# Mutating a minibinder against RecX

The target was the regulatory protein RecX from Neptuniibacter.

Target sequence: MAEKEYSENELLRKAIDLLSRREYSKAELALKFERLASQQTSEAVLHRLEELGYQSEQRFVESFVRMRVSQGHGLVRIRFDLSRKGITDDLLNEVLEGLNIDWYGQARELYARKYTDPLDVKDYKGKAKRMRFMAQRGYTMDEIHYAMDAESGA

Starting binder, 88 residues: MRRRRKRKNSELSQFLLANIESGDPDIFDSEVSSGEEYKSLFSKLSLEELAELRRKVRAKVAKTDDPDARRFFEALEEVYFEVKAEEE

This is the structural model for those sequences.
């Protein structure tokens, strides 16, 4: 279907509307602009949005981290997902310093929510399967062991 | 120079392998697709980790026409062969 080309002002207005609903990364907005305007217009609008304070990579990263934590994701997965969005490790680390997330506690919370039945100490296949699930969610082996040790009780 | 095993990258490789081996892998899905981001990630892996990841991803890509999975694999192979050439 044919799409009309947005002027700079039209694209800016659309972008401000998007940003009023949630934070976006520069990369996400660039992708949405790709079918609407030239690269030159898109870059001008992205620069303007950041200058005016409508768009912030730092706010986007903080919002993204909080959302993924609420979904039960661990840091390895969050870092992977953000890296694909062009977010530097330095920016992520800076944001994480301000949030003080308890990744070990997050691992225990997810594990307890997912697995309500105790694991038989001799069920090595079951143990490995649970560990793979937790690794897929982005938790480290130390965090996984910590989460699974809560089953020991006492 | 510190003599440590290659565990410093084990978190990323473990995550990727666990995802690839799942019934519904989603590491190929990307809202923003660029080979450069993938290459930056893969450069953090050892040759041994890259080799294992390459074998697993190749098997998955061979069974699909998903362009995102192909782009992931192409970036992975580029880094693998660059690292392999440097170590030989």

All structures and binding effects described here were predicted by computation, and none was measured.

## A18M/Y38R

The first mutant changed two helices of the binder. Ala18, in the first helix, sat against the target's Ala135 and Gln136, while Tyr38, in the second, lay against the target's Arg84 and hydrogen-bonded to it.

The mutant was expected to be a much weaker binder than the starting design, which remained the running best. It could not be placed reliably on RecX. Methionine may have been too large for the space that alanine filled, or the new arginine may have been repelled by Arg84, but the two effects could not be separated.

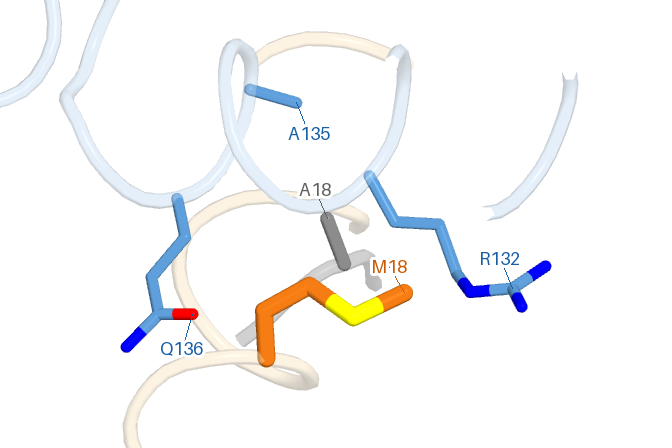
A18M beside the target's Arg132, Ala135 and Gln136, with the old side chain in gray, the new one in orange and target residues in blue. Only one of the repeated predictions is pictured each time, with dashes for its possible hydrogen bonds; the description keeps to bonds found in a majority of the models.

## V32L/F72Y

Val32, in the binder's long loop between the first two helices, rested on the target's Ala27. Phe72, in the binder's fourth helix, had no lasting contact with RecX.

A much weaker binder was expected from this pair, and it was dropped. Leu32 lay against the target's Arg84 and Gly86, and Tyr72 stayed out of the interface. The loop gained hydrogen bonds to Arg84, but the binder's Asp26 lost its salt bridge to the target's Arg77, and its Ile27 and Leu41 came away from Phe80 and Ser83, respectively. The larger leucine may have rearranged the loop unfavorably, although the tyrosine could also have disturbed the binder's fold.

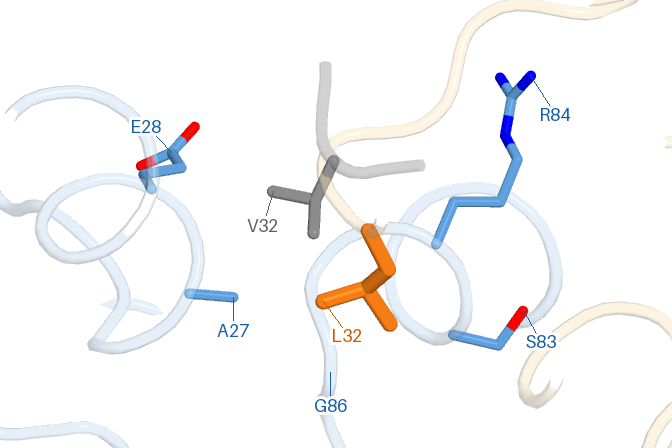
V32L with the target's Ala27, Glu28, Ser83, Arg84 and Gly86.

## S30K

Ser30, also in the binder's long loop, only grazed the target's Arg84.

With lysine here, the design was expected to be a stronger binder, and it became the running best. Lys30 merely brushed the target's Leu31, so direct contacts did not explain the gain. A positive charge in this acidic loop might have eased repulsion within it and favored the bound conformation.

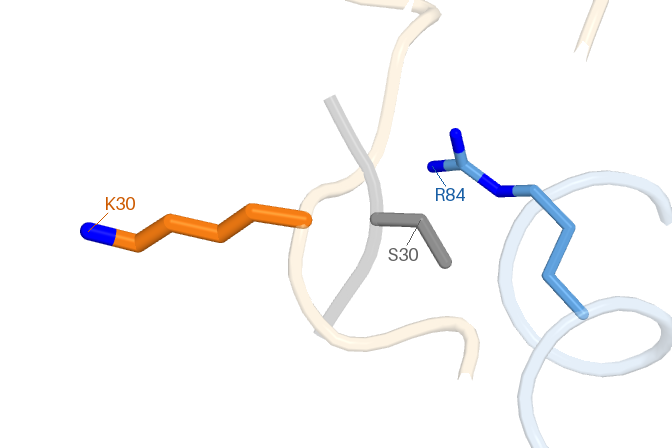
S30K near the target's Arg84.

## S33A

Further along the loop, the binder's Ser33 made marginal contact with the target's Leu31.

The mutant was expected to bind about as well as the running best, so the serine stayed. Ala33 settled against the target's Arg84, and their backbones formed a hydrogen bond. The binder's Val32 picked up the target's Ala27 and Glu28, while its Glu37 lost contact with Arg84. The loop seemed to have traded one arrangement for an equivalent one.

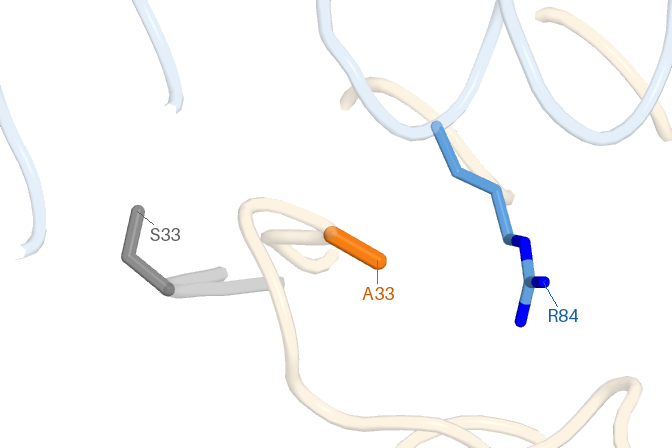
S33A and the target's Arg84, with the old binder superimposed on the new pose.

## Q14M/P25K

Gln14, in the binder's first helix, just reached the target's Ala135 and Met141. Pro25, in the loop, had no persistent partner on RecX.

Expected binding was essentially unchanged, and neither mutation was kept. Met14 rested against Met141, a natural pairing of nonpolar side chains, while Lys25 found no partner. The binder's Asn19 and Asp24 gained hydrogen bonds to the target's Gln136, and the Asp26 backbone gained one to Arg84. These additions were apparently worth little, or were offset by giving up the proline's rigidity.

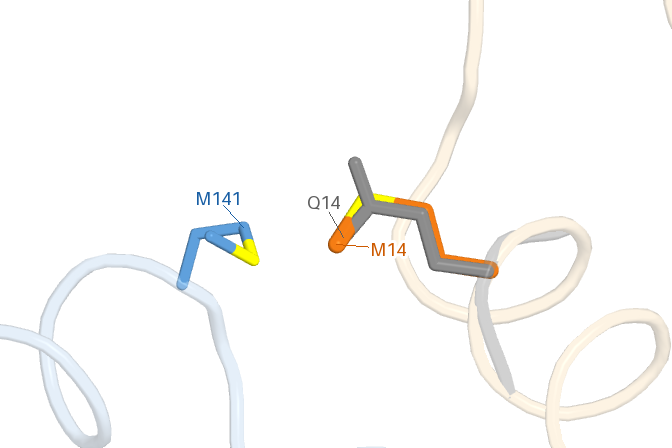
Q14M next to the target's Met141.

## D26N

The binder's Asp26 formed a salt bridge from the loop to the target's Arg77. Asparagine has nearly the same shape but no charge.

This mutant was expected to be a weaker binder than the running best. The salt bridge disappeared, leaving Asn26 with only a slight contact to the target's Arg84. Elsewhere, the binder's Phe15 reached the target's Gly138 and its Asn19 settled against Gln136, without making up the difference. So conservative a substitution pointed to the negative charge as the useful feature.

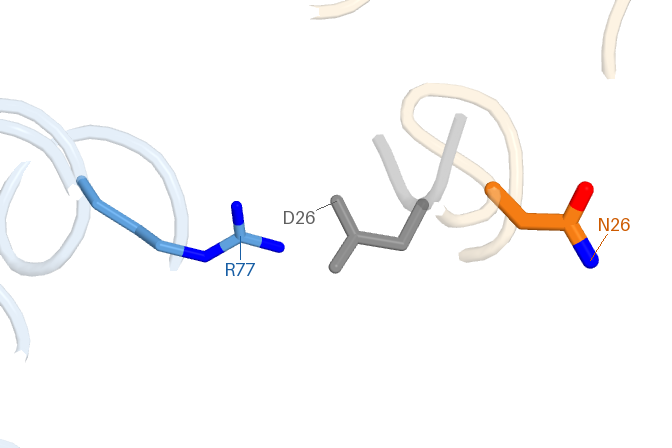
D26N and the target's Arg77.

## D29E

In the running best, the binder's loop residue Asp29 lay against the target's Arg84 and formed a salt bridge with it. Glutamate kept the charge and added one methylene group.

The longer acid was expected to make a weaker binder. Glu29 hydrogen-bonded to Arg84 through its backbone, but the close side-chain contact and salt bridge were gone. Charge alone seemed insufficient here, probably because aspartate's shorter reach put the carboxylate where the arginine could use it.

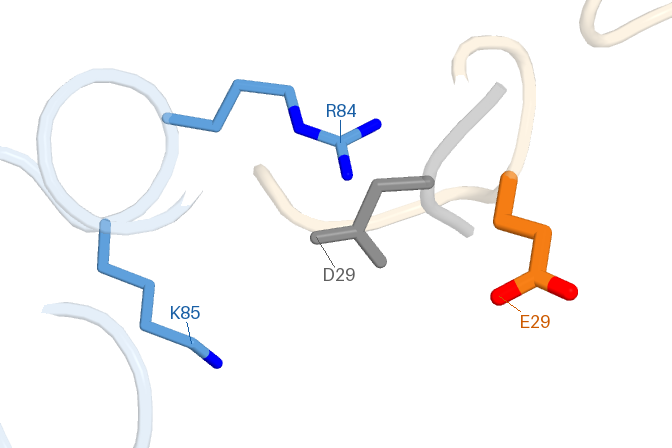
D29E beside the target's Arg84 and Lys85.

## E11V/Y38W

Glu11, near the start of the binder's first helix, leaned on the target's Thr140. The binder's Tyr38 lay against Arg84.

Together, these mutations were expected to give a much weaker binder. No dependable bound arrangement emerged, so there were no new contacts to interpret. Valine is short and a poor helix former, and tryptophan may have been too bulky beside Arg84. Like the earlier arginine, it was a long side chain at position 38, but in both cases the accompanying mutation could have been responsible.

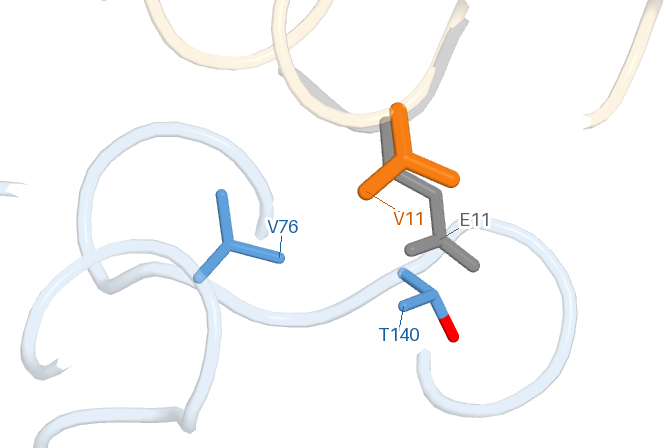
E11V with the target's Val76 and Thr140.

## L12F

Leu12, in the binder's first helix, sat at the edge of contact with the target's Val76 and Phe80.

The phenylalanine mutant was expected to be a far weaker binder than the running best. Yet Phe12 did lie against Phe80, and the binder's Asn19 gained hydrogen bonds to the target's Arg77 and the backbone of Gln136. The contacts therefore did not account for the loss. The rigid ring may have crowded neighboring side chains or strained the seating of the helix.

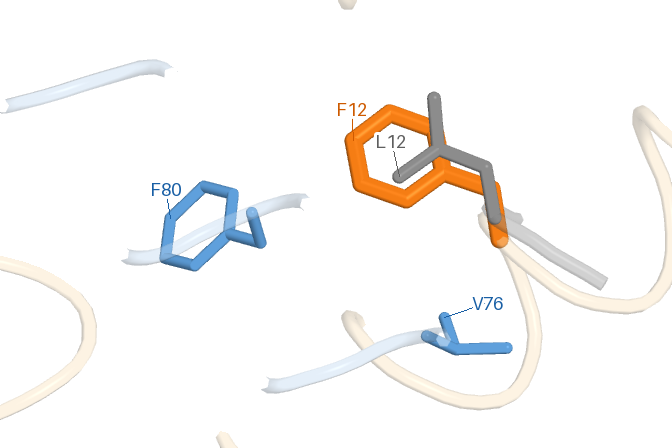
L12F facing the target's Val76 and Phe80.

## L16F

One helical turn along, the binder's Leu16 was already in firm contact with the target's Phe80.

Here phenylalanine was expected to yield a weaker binder, and the leucine was retained. Phe16 met the same target ring and gained no new partner. The contacts gave no clear cause, though a branched aliphatic side chain may have fitted against Phe80 more comfortably than a larger, flat one.

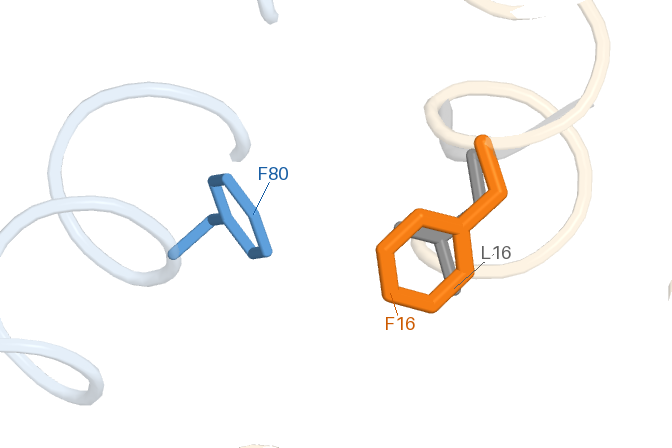
L16F against the target's Phe80.

## L16Y/D26V

This mutant replaced both the binder's Leu16, which lay on the target's Phe80, and its Asp26, the salt-bridge partner of Arg77.

It was expected to be a much weaker binder. Tyr16 still touched Phe80, and Val26 rested against Arg77 while its backbone hydrogen-bonded to Arg84. The salt bridge was lost, as was the contact between the binder's Glu37 and Arg84. The result agreed with the separate costs of a ring at position 16 and a neutral residue at 26, though each mutation's share was unknown.

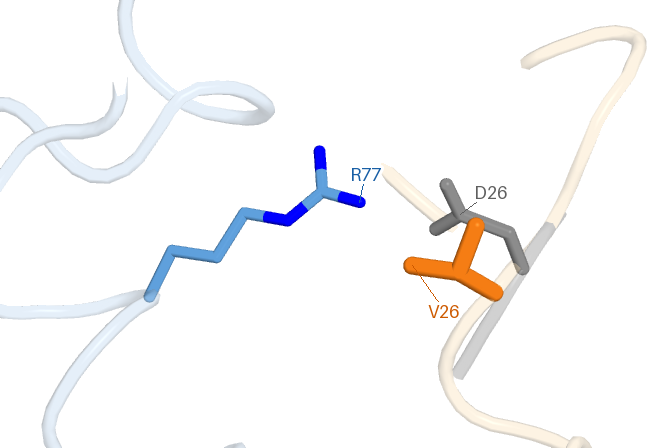
D26V beside the target's Arg77.

## E31D/E37V

The binder's Glu31, in the loop, touched the target's Leu31 and formed a salt bridge with Lys85, but also lay near the like-charged Glu28. Glu37, in the binder's second helix, rested on the target's Ser83 and Arg84.

The pair was expected to bind neither better nor worse, and it was not carried forward. Asp31 escaped Glu28 and formed salt bridges with both Arg84 and Lys85, while Val37 kept Arg84 but lost Ser83. Better electrostatics in the loop may have balanced a poorer fit in the helix, or both changes may simply have mattered little.

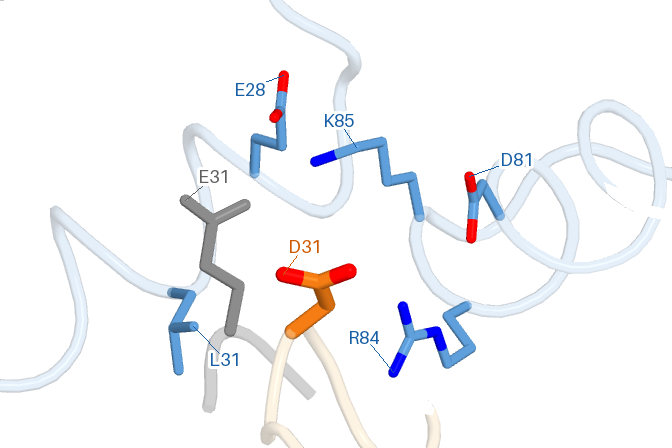
E31D among the target's Glu28, Leu31, Asp81, Arg84 and Lys85.

## F15P

Phe15 projected from the binder's first helix into a site formed by the target's Val76, Arg77, Phe80 and Gln136.

Proline was expected to make this a far weaker binder, and the mutant had no well-defined position on RecX. The mutation removed a large hydrophobic side chain along with the backbone NH needed for helical hydrogen bonding. Losing the anchor and distorting the helix probably both contributed.

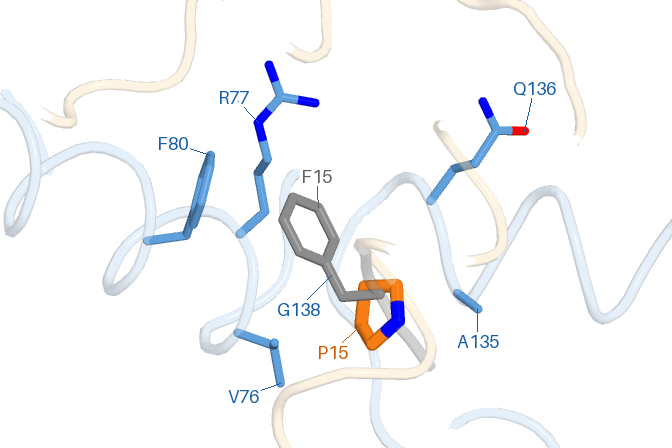
F15P, with the mutant superimposed on the earlier design's pose, among the target's Val76, Arg77, Phe80, Ala135, Gln136 and Gly138.

## D29Y

The binder's Asp29, which lay against the target's Arg84 and paired with its charge, was changed to tyrosine.

A weaker binder than the running best was expected. Tyr29 offered Arg84 only a backbone hydrogen bond, and a new contact between the binder's Asn19 and the target's Gln136 did not compensate. Aromatic rings can stack on arginine, but this one did not. Taken with the glutamate mutant, this suggested a preference for a short acid.

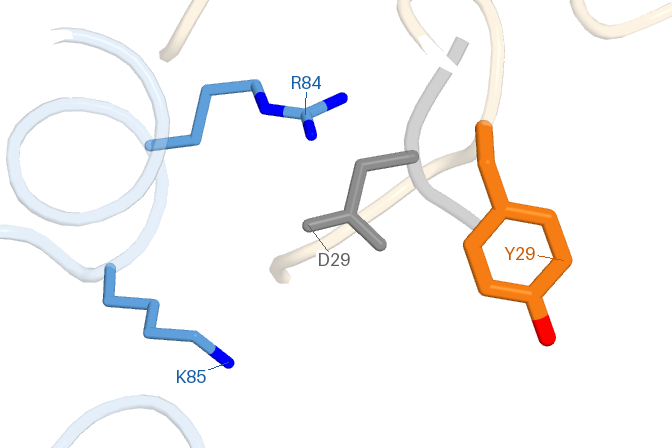
D29Y near the target's Arg84 and Lys85.

## K30Y

Lys30, the loop mutation carried in the binder since S30K, made only a glancing contact with the target's Leu31.

Replacing it with tyrosine was expected to weaken the binder, so the lysine remained. Tyr30 had no regular contact with RecX. Lysine had now outperformed both serine and tyrosine while hardly touching the target, which fitted an indirect role for its charge.

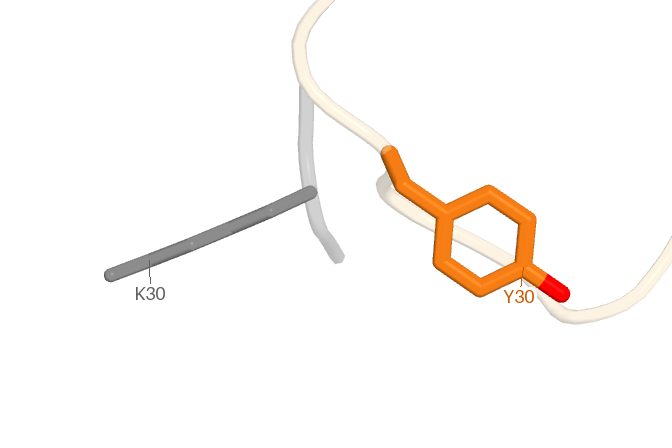
K30Y, with no target residue close enough to be drawn.

## F28M/E37K

Phe28, in the binder's loop, skimmed the target's Arg84. The binder's Glu37 lay against Ser83 and Arg84.

This combination was expected to be a weaker binder. Met28 fell out of contact, Lys37 kept only Arg84, and the binder's Asn19 gained a hydrogen bond to the target's Arg77. Valine at 37 had also lost Ser83 with no net penalty, so likelier causes were a positive charge beside Arg84 or the loss of a ring that helped shape the loop.

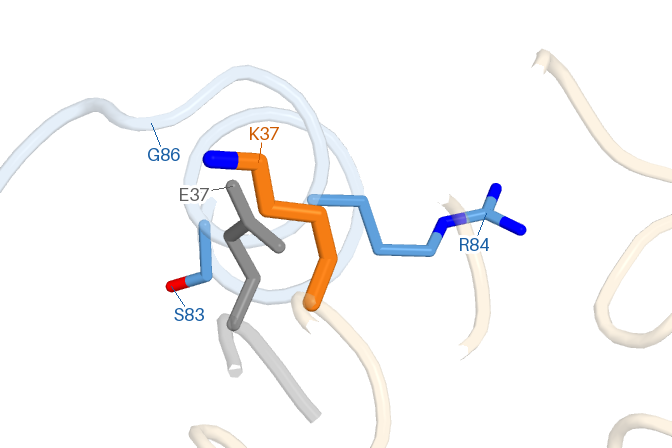
E37K with the target's Ser83, Arg84 and Gly86.

## Q14R/N19A

Both mutations fell in the binder's first helix. Gln14 was in light contact with the target's Ala135 and Met141, as was Asn19 with Arg77 and Gln136.

The mutant was expected to be a stronger binder and took over as the running best, with Lys30 retained. Arg14 lay firmly against Ala135 and Met141, while Ala19 just brushed Gln136. The binder's Asp24 gained a salt bridge to Arg77 and a hydrogen bond to Gln136, and its Glu11 hydrogen-bonded to the Met141 backbone.

Arginine's long aliphatic stem may have covered the nonpolar patch, while alanine may have stabilized the helix and made room for Asp24. Methionine at 14 had also reached Met141 with no net gain, so that contact alone was an unlikely explanation. Neither mutation could be credited separately.

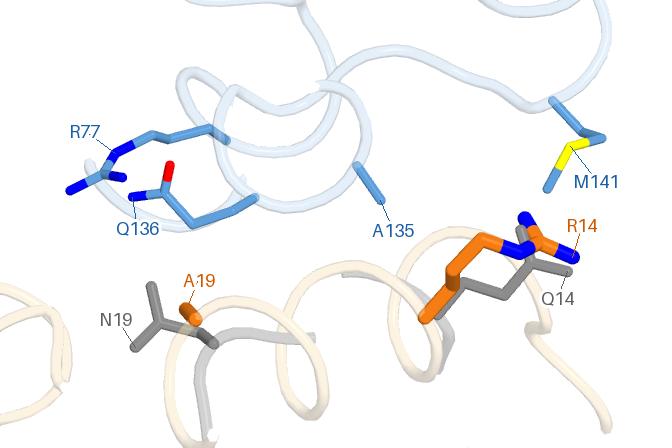
Q14R/N19A with the target's Arg77, Ala135, Gln136 and Met141.

## D26E/Y38T

In the new running best, the binder's Asp26 formed a salt bridge with the target's Arg77 and a backbone hydrogen bond with Arg84. The binder's Tyr38 still lay against Arg84.

The mutant was expected to be a comparable binder, and the running best stood. Glu26 preserved the salt bridge, though it came close to the target's negatively charged Asp81, and Thr38 scarcely reached Arg84. In this combination at least, position 26 accepted either acid and the ring at 38 was dispensable.

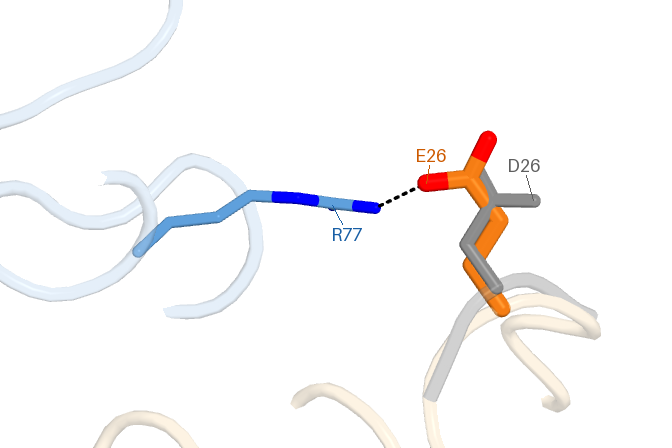
D26E and the target's Arg77.

## The final design

The best design overall carried Q14R/N19A/S30K. It was expected to be a much stronger binder than the starting design, and its interface was predicted with confidence.

Final sequence: MRRRRKRKNSELSRFLLAAIESGDPDIFDKEVSSGEEYKSLFSKLSLEELAELRRKVRAKVAKTDDPDARRFFEALEEVYFEVKAEEE

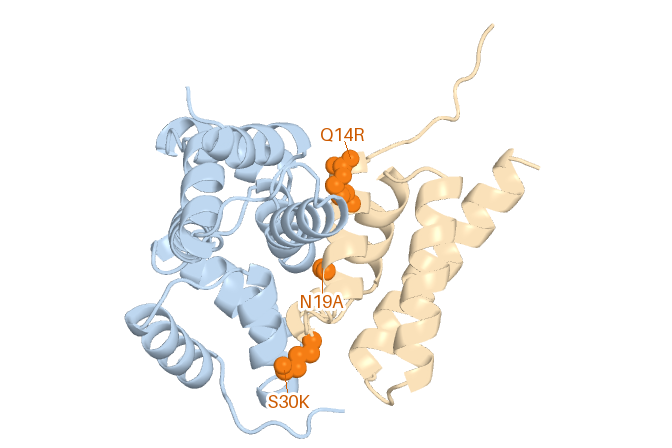
The final complex, with RecX in pale blue, the binder in pale orange and the side chains that differ from the start as orange spheres.

## What RecX wanted from a binder

The predictions favored a nonpolar core around the target's Phe80, supplied by the binder's Phe15, Leu16, Ile27 and Leu41, with Phe15 also reaching Val76, Arg77 and Gln136. Leucine was preferred to aromatic rings at binder positions 12 and 16. Along the same helix, Ala18 fitted against the target's Ala135 and Gln136, Glu11 met Thr140 and Met141, and Arg14 with Ala19 was favored as a pair.

Around that core, the modelled interface matched the target's charges. The binder's Asp24 and Asp26 paired with Arg77, Glu21 with Arg132, Glu31 with Lys85, and Lys44 with Asp89. Position 26 favored an acid, apparently of either length, whereas position 29, beside the target's Arg84, favored aspartate specifically. Lysine was preferred at 30 despite minimal contact. The binder's Glu37 and Tyr38 also lay against Arg84, but each was replaceable in one combination.

The predictions argued against proline at 15, rings at 12 or 16, and neutral residues at 26 or 29. Less certainly, since they were seen only in double mutants, they disfavored valine at 11, larger side chains at 18 or 32, lysine at 37, and arginine or tryptophan at 38. Added contacts alone were a poor guide, as several mutants gained them with no improvement in predicted binding.